# Fitting a minibinder to the helical face of a RinA family regulator

How does a small protein hold on to a surface where large aromatic rings lie among charged and polar side chains? The rings offer hydrophobic contact, but any polar group buried along with them needs a partner to replace the water it loses. That is the problem posed by this largely helical site on a phage transcriptional regulator of the RinA family.

Target sequence, possibly one domain of the protein: MENGKREFKIIEDKLYNFFNKEKKIATLNYRIEILKKQIEKIDQELKDCDVSIEIESSSPSFEERVQSSSDGTSYAEREVIRITDLKLKRKAEKEVEIEEFLALIDKIELDNAILEYNLQFINEEWHKLLELKYKDKKSEQQIAIEMNMSQSQVNKIKQKVIFDIKRWEEWREKS

Starting binder: QKIEYKAELEKEDGKYYLQGKAGDLYMSQSIDGDGENREELKKQIEKIKKIEPELGELFEKLLQ

Computed backbone of the complex, before any changes:
């Protein structure tokens, strides 16, 4: 009896995760787009930095800057190198973050593929009920009103779908 | 590239249980019966045939 309630909740959590996957994937894609724009901005800053180096090297005041360092590089050249290295580091960190989000999207799609396949075979009315319950997170009373059925019938359909999901998991293990 | 299809149809306690496999993908459904009333089962098998013809044909053979 206690194990039956746990199995029911585990399957409900799978349904909540399944119907929330589109929102989660959309959020990850939006964050990827933000990171891509930030990388483009860094790339432009790096390009502007290269133009600045060319302008300074053609300056008639080279003597004042060359004498600022014991290793033969000017203060301006060392500062540009330092800033460039910082920008490249920021860019690399963002590129890693993009790859991590892409991997999360792939995992979400893989984890939910079997449930998506299974749900194709239920009728449209039951699919709508599951959307209202697990995507829109409405109460069974609200669902009953919206779908013009009794609250008892809403609960019966929910229980049947969860039971069917449990059975295909058991059958997969035997096959 | 061959996809393995497998199907089982069982009747227990006035319900029909359909369990199917298409390669690595699995489905399961229970259909409430009214004793020997098979009309809802036949409707579901026709729906399965529209979505996954090979699997639907297997269920149809098991019905006979």
């Amino acid at each position: 009896m206690e194990n039956g309630k746990r199995e029911f909740k585990i399957i409900e959590d799978k349904l909540y995760n399944f119907f929330n996957k589109e929102k989660k994937i959309a959020t990850l894609n939006y964050r990827i787009e933000i990171l891509k724009k930030q990388i483009e901005k860094i790339d432009q800053e790096l390009k502007d930095c290269d133009v600045s180096i060319e302008i300074e090297s053609s300056s008639p005041s080279f003597e004042e800057r060359v004498q600022s360092s014991s290793d033969g590089t000017s203060y301006a050249e060392r500062e540009v190198i330092r800033i460039t290295d910082l920008k490249l580091k920021r860019k690399a960190e963002k590129e890693v973050e993009i790859e991590e989000f892409l991997a999360l999207i792939d995992k979400i799609e893989l984890d939910n593929a079997i449930l998506e396949y299974n749900l194709q075979f239920i009728n449209e009315e039951w699919h709508k009920l599951l959307e209202l319950k697990y995507k829109d997170k409405k109460s069974e009373q609200q669902i009953a009103i919206e779908m013009n059925m009794s609250q008892s019938q809403v609960n019966k359909i929910k229980q049947k779908v969860i039971f069917d999901i449990k059975r295909w998991e058991e059958w997969r293990e035997k096959s | 590239q061959k996809i393995e299809y497998k199907a089982e149809l069982e009747k227990e306690d006035g319900k029909y249980y359909l369990q199917g496999k298409a390669g690595d993908l699995y489905m399961s459904q229970s259909i409430d019966g009214d004793g020997e009333n098979r009309e809802e089962l036949k409707k579901q098998i026709e729906k399965i045939k529209k979505i996954e013809p090979e699997l639907g044909e297997l269920f149809e053979k098991l019905l006979q």

The binder has 64 residues, so every residue numbered above 100 belongs to the target. It meets the site with a three-stranded sheet and a neighbouring helix. All structures and effects on binding described here come from computation, not from experiment. Each trial makes two mutations in the running best and is compared with it.

## The sheet and the helix beside it

Trial 1. Binder Ala22 grazes target Tyr117, and Ile48, in the first helix, rests against Phe121. What happens with A22L and I48T?

Result: The pair is predicted to be harmful, and the starting design stays. The variant cannot be placed reliably on the target, so its contacts are unknown. Threonine may make a poorer cover for Phe121, though the larger Leu22 could also be responsible.

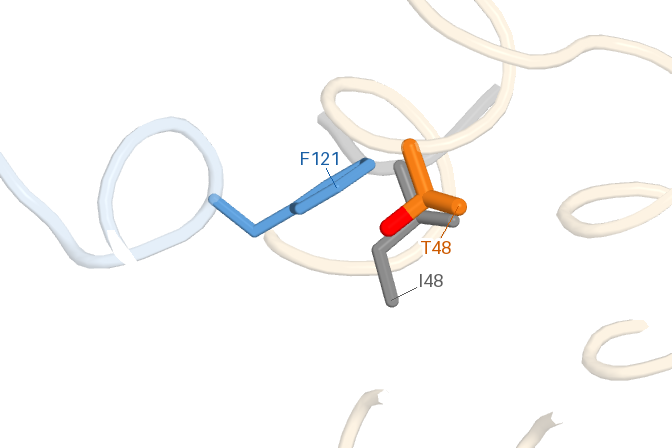
I48T beside target Phe121, with the old side chain gray, the new one orange and target residues blue. Throughout, dashed lines are the polar contacts of just the one model drawn; the description keeps to bonds found in a majority of the models.

Trial 2. Ser28, on the third strand, lies against Arg167 and Trp168, while Glu52 hydrogen-bonds to Tyr117. How do S28T and E52D fare?

Result: Together they are predicted to be helpful, and both enter the running best. Thr28 adds contact with Trp171, hydrogen bonds to the backbones of Asp164 and Trp168, and a bond from its own backbone to Asn118. Asp52 keeps the link to Tyr117. Elsewhere, Gln19 bonds to Arg167 and the Gly20 backbone to Trp171, while a few contacts lapse, including the Glu8 bond to Trp171. The strand may sit more snugly, but neither mutation can take sole credit.

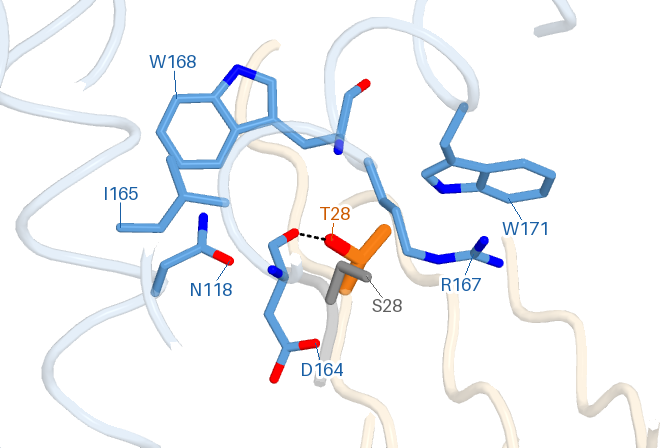
S28T among target Asn118, Asp164, Arg167, Trp168 and Trp171.

Trial 3. Tyr17, on the second strand, leans on Phe163 and Arg167, and Thr28 has the contacts just described. What follows from Y17I and T28A?

Result: This combination is predicted to be helpful and is carried forward. Ile17 touches the same residues as the tyrosine. Ala28 gives up the side-chain hydrogen bonds and Trp171, but keeps its backbone bond to Asn118 and its contact with Arg167 and Trp168. Glu12 gains a salt bridge to Arg167 and Ser30 meets Phe163, while Gln29 loses a bond to the Phe121 backbone. The threonine hydroxyl appears dispensable, perhaps because compact side chains let the sheet settle closer.

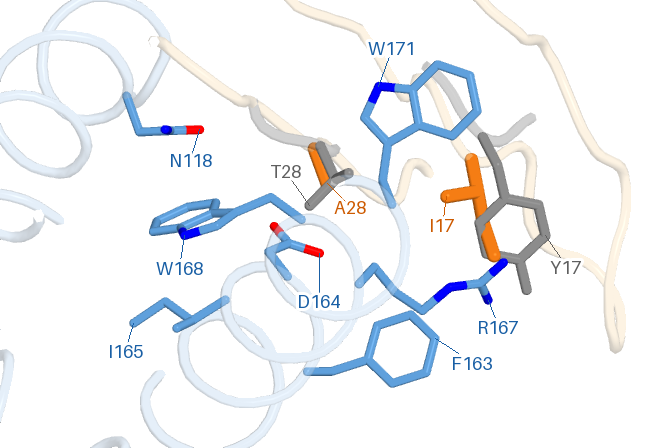
T28A and Y17I with target Asn118, Phe163, Asp164, Arg167 and Trp168.

## The margins and the end of the third strand

Trial 4. Ala7 has no lasting contact with the target, and Leu55, in the second helix, only brushes Tyr117 and Phe121. What do A7M and L55M do?

Result: They are predicted to be very harmful and are dropped. No dependable binding pose emerges. The old contacts do not explain this, although the methionines might disturb the binder's own core.

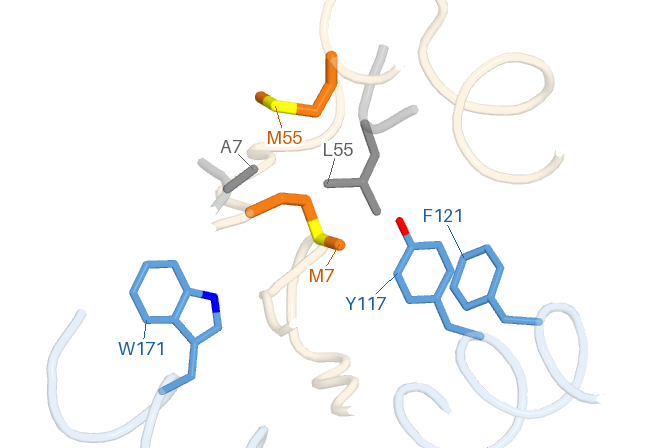
L55M and A7M laid onto the earlier design's pose, near target Tyr117, Phe121 and Trp171.

Trial 5. Ser30 touches Phe163, bonds through its backbone to Lys160 and Asp164, and offers its hydroxyl to Asp164. Leu55 remains at the margin. What comes of S30A with L55W?

Result: The change is predicted to be strongly harmful, so the running best stands. How the variant would bind is uncertain. Alanine has no hydroxyl for Asp164, and tryptophan may be too bulky for position 55. Either could account for the loss.

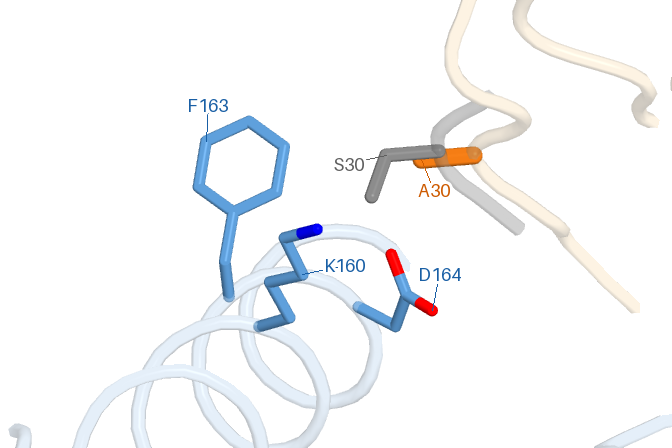
S30A beside target Lys160, Phe163 and Asp164.

Trial 6. Asp24, in a loop, skims Leu110 and Ile114, and Ile48 still covers Phe121. How does the design respond to D24I and I48Y?

Result: Both are set aside, as the pair is predicted to be severely harmful and gives no trustworthy pose. Aspartate often suits tight turns that branched isoleucine does not, and tyrosine may crowd Phe121. Both replacements of Ile48 so far accompany a loss, though neither is tested alone.

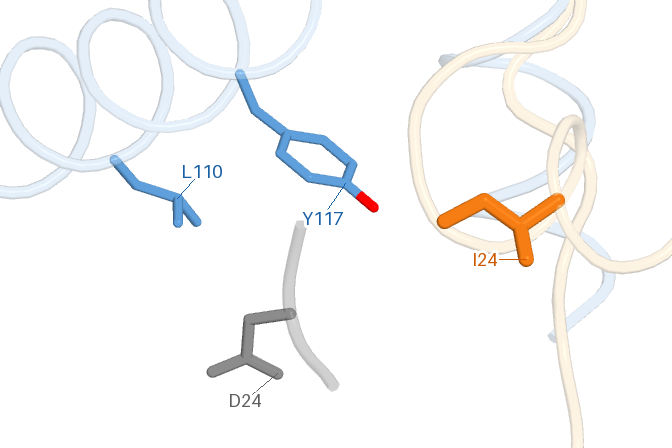
D24I laid onto the earlier design's pose, with target Leu110 and Tyr117.

## The tryptophan patch

Trial 7. The Gly20 backbone bonds to Trp171. Tyr26 lies against Trp171, Arg172 and Ser175, with a backbone bond to Asn118. What is the effect of G20A and Y26F?

Result: The pair is predicted to be harmless, with no clear gain, and is not adopted. Phe26 keeps the tyrosine's contacts and adds Trp168, while Ala20 loses the hydrogen bond and only grazes Trp171. The ring at position 26 seems to matter more than its hydroxyl, though a gain and a loss could be cancelling.

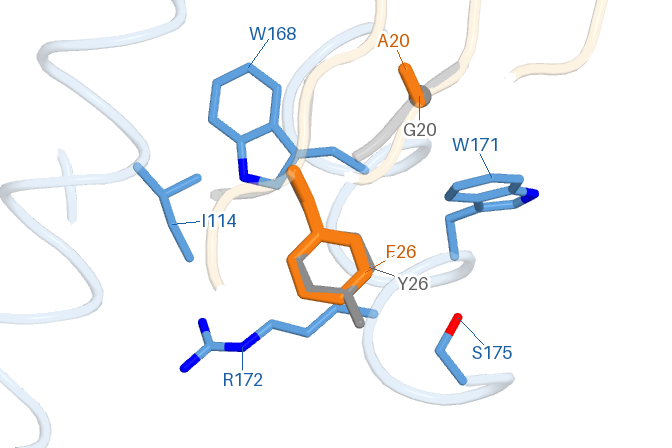
Y26F and G20A near target Trp168, Trp171, Arg172 and Ser175.

Trial 8. Gln19 bonds to Arg167 and touches Trp171, and Tyr26 sits as before. Where do Q19L and Y26W lead?

Result: These mutations are predicted to be helpful, and both join the running best. Leu19 lies against Arg167 and Trp171. Trp26 keeps the tyrosine's contacts and reaches Trp168. Ala28 now touches Asp164, and Gly20 loses its bond to Trp171. Broader nonpolar cover over the target's tryptophans and the arginine's hydrocarbon stem plausibly outweighs the lost hydrogen bonds.

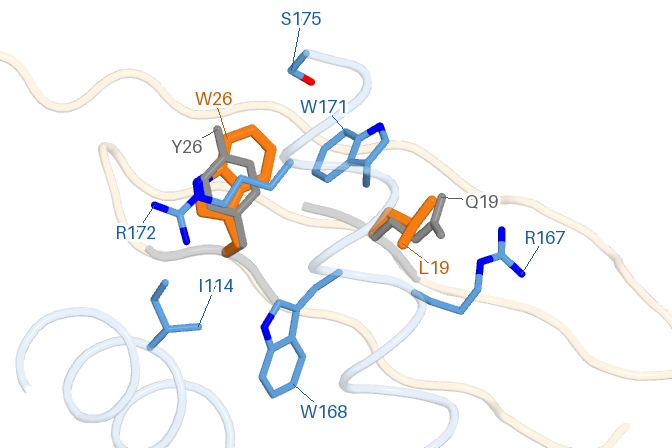
Y26W and Q19L against target Arg167, Trp168, Trp171 and Arg172.

## The Tyr117 and Phe121 patch and the adjoining strands

Trial 9. Ile51 nestles against Gln120 and Phe121, and Asp52 bonds to Tyr117. What do I51Y and D52Y bring?

Result: The two tyrosines are predicted to be very harmful and are not kept. Tyr51 makes no persistent target contact. Tyr52 lies against Tyr117, Gln120 and Phe121 and bonds to Gln120 instead of Tyr117. Glu8 regains its bond to Trp171, but Trp26 loses Trp168. The new ring contacts apparently cannot replace the original fit.

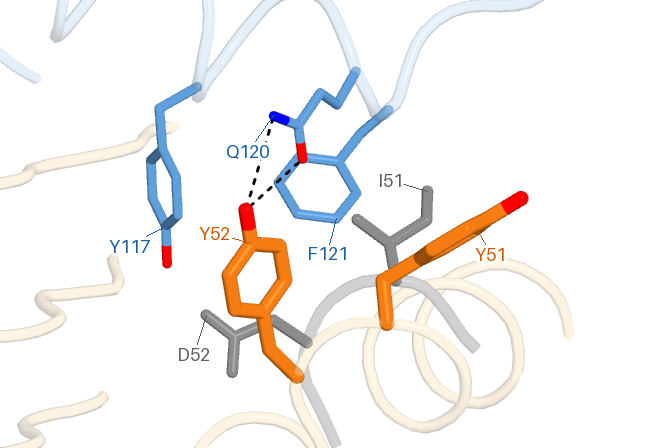
D52Y and I51Y by target Tyr117, Gln120 and Phe121.

Trial 10. Trp26 spans Trp168, Trp171, Arg172 and Ser175, with its backbone bonded to Asn118, and Gln29 rests on Phe121. How do W26L and Q29V compare?

Result: The running best stays, since this pair is predicted to be strongly harmful. Leu26 retains most neighbours and adds Ile114, but loses Ser175 and the Asn118 bond. Val29 only skims Phe121, Lys160 and Asp164, and Ala28 loses Arg167. Despite gains elsewhere, such as a Ser30 side-chain bond to Lys160, the smaller side chains probably leave the strand less well seated.

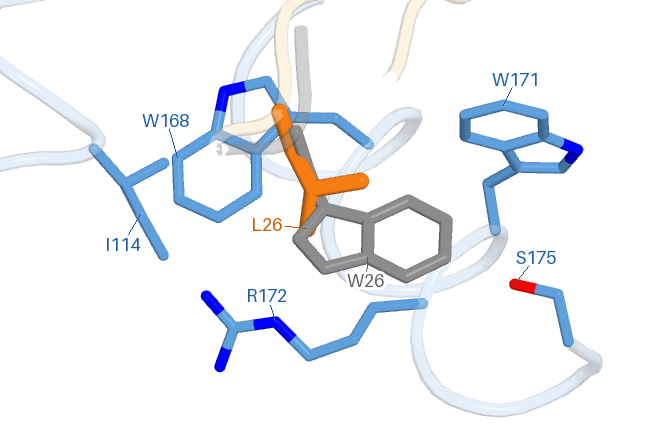
W26L among target Ile114, Trp168, Trp171, Arg172 and Ser175.

Trial 11. Gly20 now just brushes Trp171, while Met27 lies across Tyr117 and Phe121. What happens with G20Y and M27Q?

Result: A severely harmful effect is predicted, with no reliable pose, and both are discarded. Glutamine would put a polar amide against aromatic rings. Position 20, which accepts alanine in trial 7, may also lack room for tyrosine.

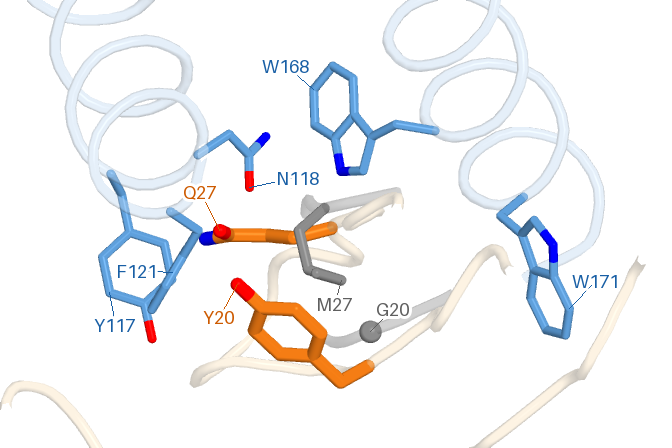
M27Q and G20Y laid out near target Tyr117, Phe121, Trp168 and Trp171.

Trial 12. Ala22 grazes Tyr117, and Asp52 bonds to it. What does A22K do together with D52Y?

Result: This pairing is predicted to be harmful and is left behind. Lys22 still only grazes Tyr117, and Tyr52 makes the same contacts as in trial 9. Glu8 again bonds to Trp171, while Lys47 loses its bond to the Ile122 backbone. The loss is smaller than in trial 9, suggesting that I51Y adds a cost there and that D52Y may be unfavorable in both.

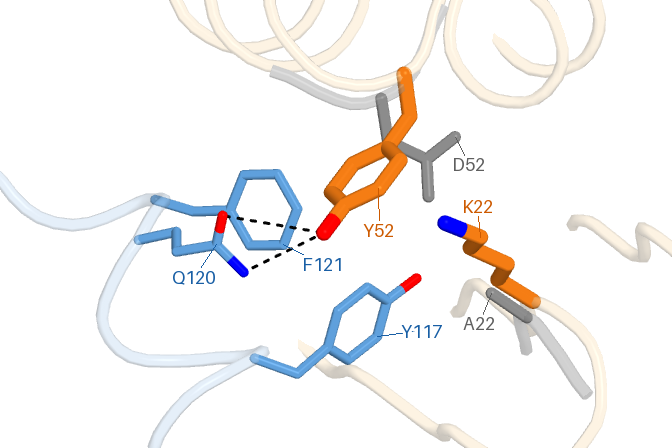
D52Y and A22K with target Tyr117, Gln120 and Phe121.

Trial 13. Ser30 bonds to Lys160 and Asp164 and touches Phe163, while Ile51 meets Gln120 and Phe121. What is the outcome of S30D and I51Y?

Result: They are predicted to be very harmful, and neither is retained. The binder's placement is uncertain. Asp30, like alanine, cannot normally donate a side-chain hydrogen bond to Asp164, and it would also repel that carboxylate. I51Y is already suspect, so the cause may be shared.

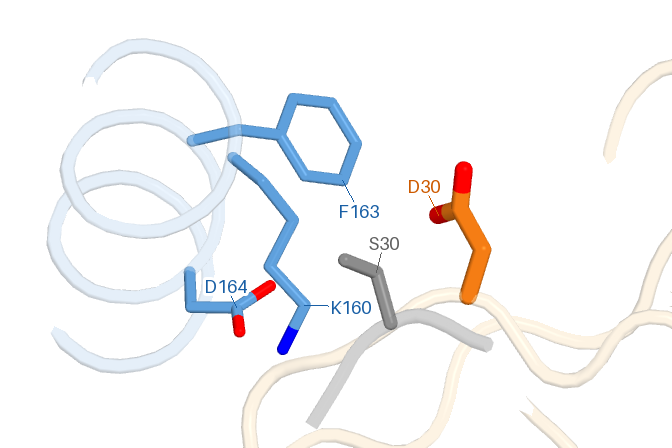
S30D laid onto the earlier design's pose, beside target Lys160, Phe163 and Asp164.

## The middle of the third strand

Trial 14. Trp26 covers the target's tryptophan patch, and Met27 covers Tyr117 and Phe121. How do W26H and M27D fare?

Result: The pair is predicted to be strongly harmful and yields no credible pose, leaving the running best in place. Histidine offers a smaller, more polar ring, and aspartate would bury a charge against aromatics. Both probably weaken the strand's hydrophobic contact.

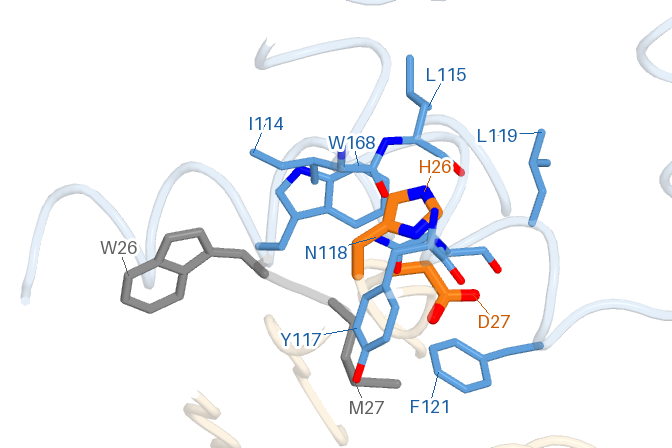
W26H and M27D laid onto the earlier design's pose, near target Ile114, Tyr117, Phe121 and Trp168.

Trial 15. Ala22 lightly touches Tyr117, and Gln29 rests on Phe121. What follows from A22S and Q29Y?

Result: These are predicted to be harmless but bring no clear benefit, so they are not taken up. Ser22 grazes Tyr117 as alanine does. Tyr29 keeps Phe121 and reaches Lys160, and binder Lys15 meets Phe163. Position 29 seems to accept a side chain long enough to lie against Phe121, which valine scarcely does.

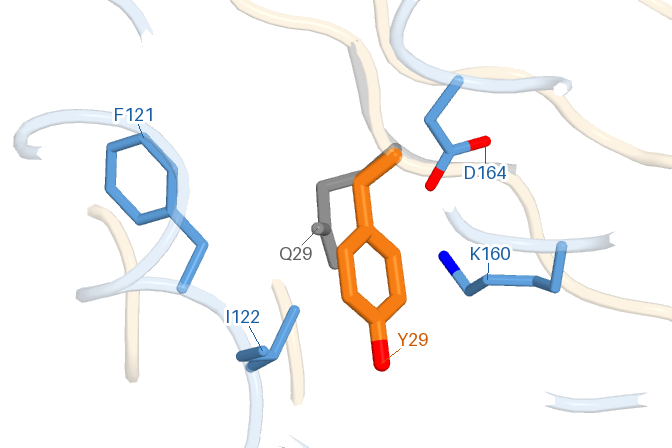
Q29Y near target Phe121, Ile122, Lys160 and Asp164.

Trial 16. Trp26 spans the tryptophan patch, and Ala28 fits against Asp164, Arg167 and Trp168. Both bond through their backbones to Asn118. What comes of W26T and A28Y?

Result: The change is predicted to be very harmful and is not kept. Both Asn118 bonds survive, but Thr26 loses Trp168 and Ser175. Tyr28 keeps alanine's neighbours and adds a backbone bond to Trp168, and Gly20 bonds to Trp171 again. However, Glu10 and Leu19 lose Arg167, and Ile17 loses Phe163. The bulky tyrosine may prop the sheet away while threonine leaves the patch partly uncovered.

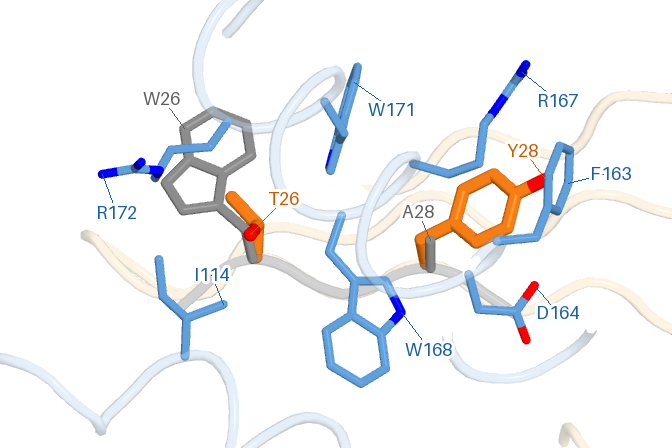
W26T and A28Y among target Phe163, Asp164, Arg167, Trp168, Trp171 and Arg172.

## What this target wants from a binder

The overall best is the design from trial 8, which differs from the start by Y17I, Q19L, Y26W, S28A and E52D. Its modelled interface is confident, and its predicted binding is far better than that of the start.

Final binder: QKIEYKAELEKEDGKYILLGKAGDLWMAQSIDGDGENREELKKQIEKIKKIDPELGELFEKLLQ

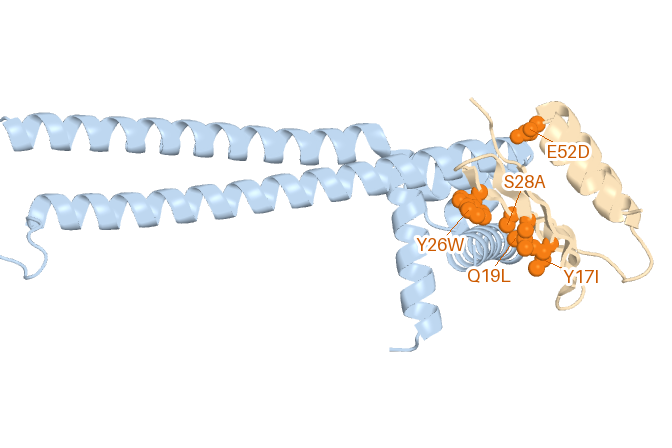
The whole final complex, with the target pale blue, the binder pale orange and side chains that differ from the start shown as orange spheres.

Because the mutations come in pairs, preferences at single positions are inferences. The predictions favor a binder whose third strand carries the interface, with backbone bonds from positions 26 and 28 to target Asn118. They favor a large aromatic at 26 over Trp168 and Trp171, methionine at 27 on Tyr117 and Phe121, a small residue at 28, glutamine or tyrosine at 29, and serine at 30 to partner Asp164.

Around that strand, the favored design has aliphatic side chains at 17 and 19 against Phe163, Arg167 and Trp171, with Glu10 and Glu12 balancing the arginine's charge. Isoleucines at 48 and 51 cover Phe121, and Asp52 bonds to Tyr117.

The predictions argue against shrinking the aromatic at 26 to histidine or a non-aromatic residue, putting polar groups at 27, replacing Ser30, or placing tyrosine at 20, 28, 48, 51 or 52. Positions with little target contact, such as 7, 24 and 55, also call for caution, since they may support the fold that presents the interface.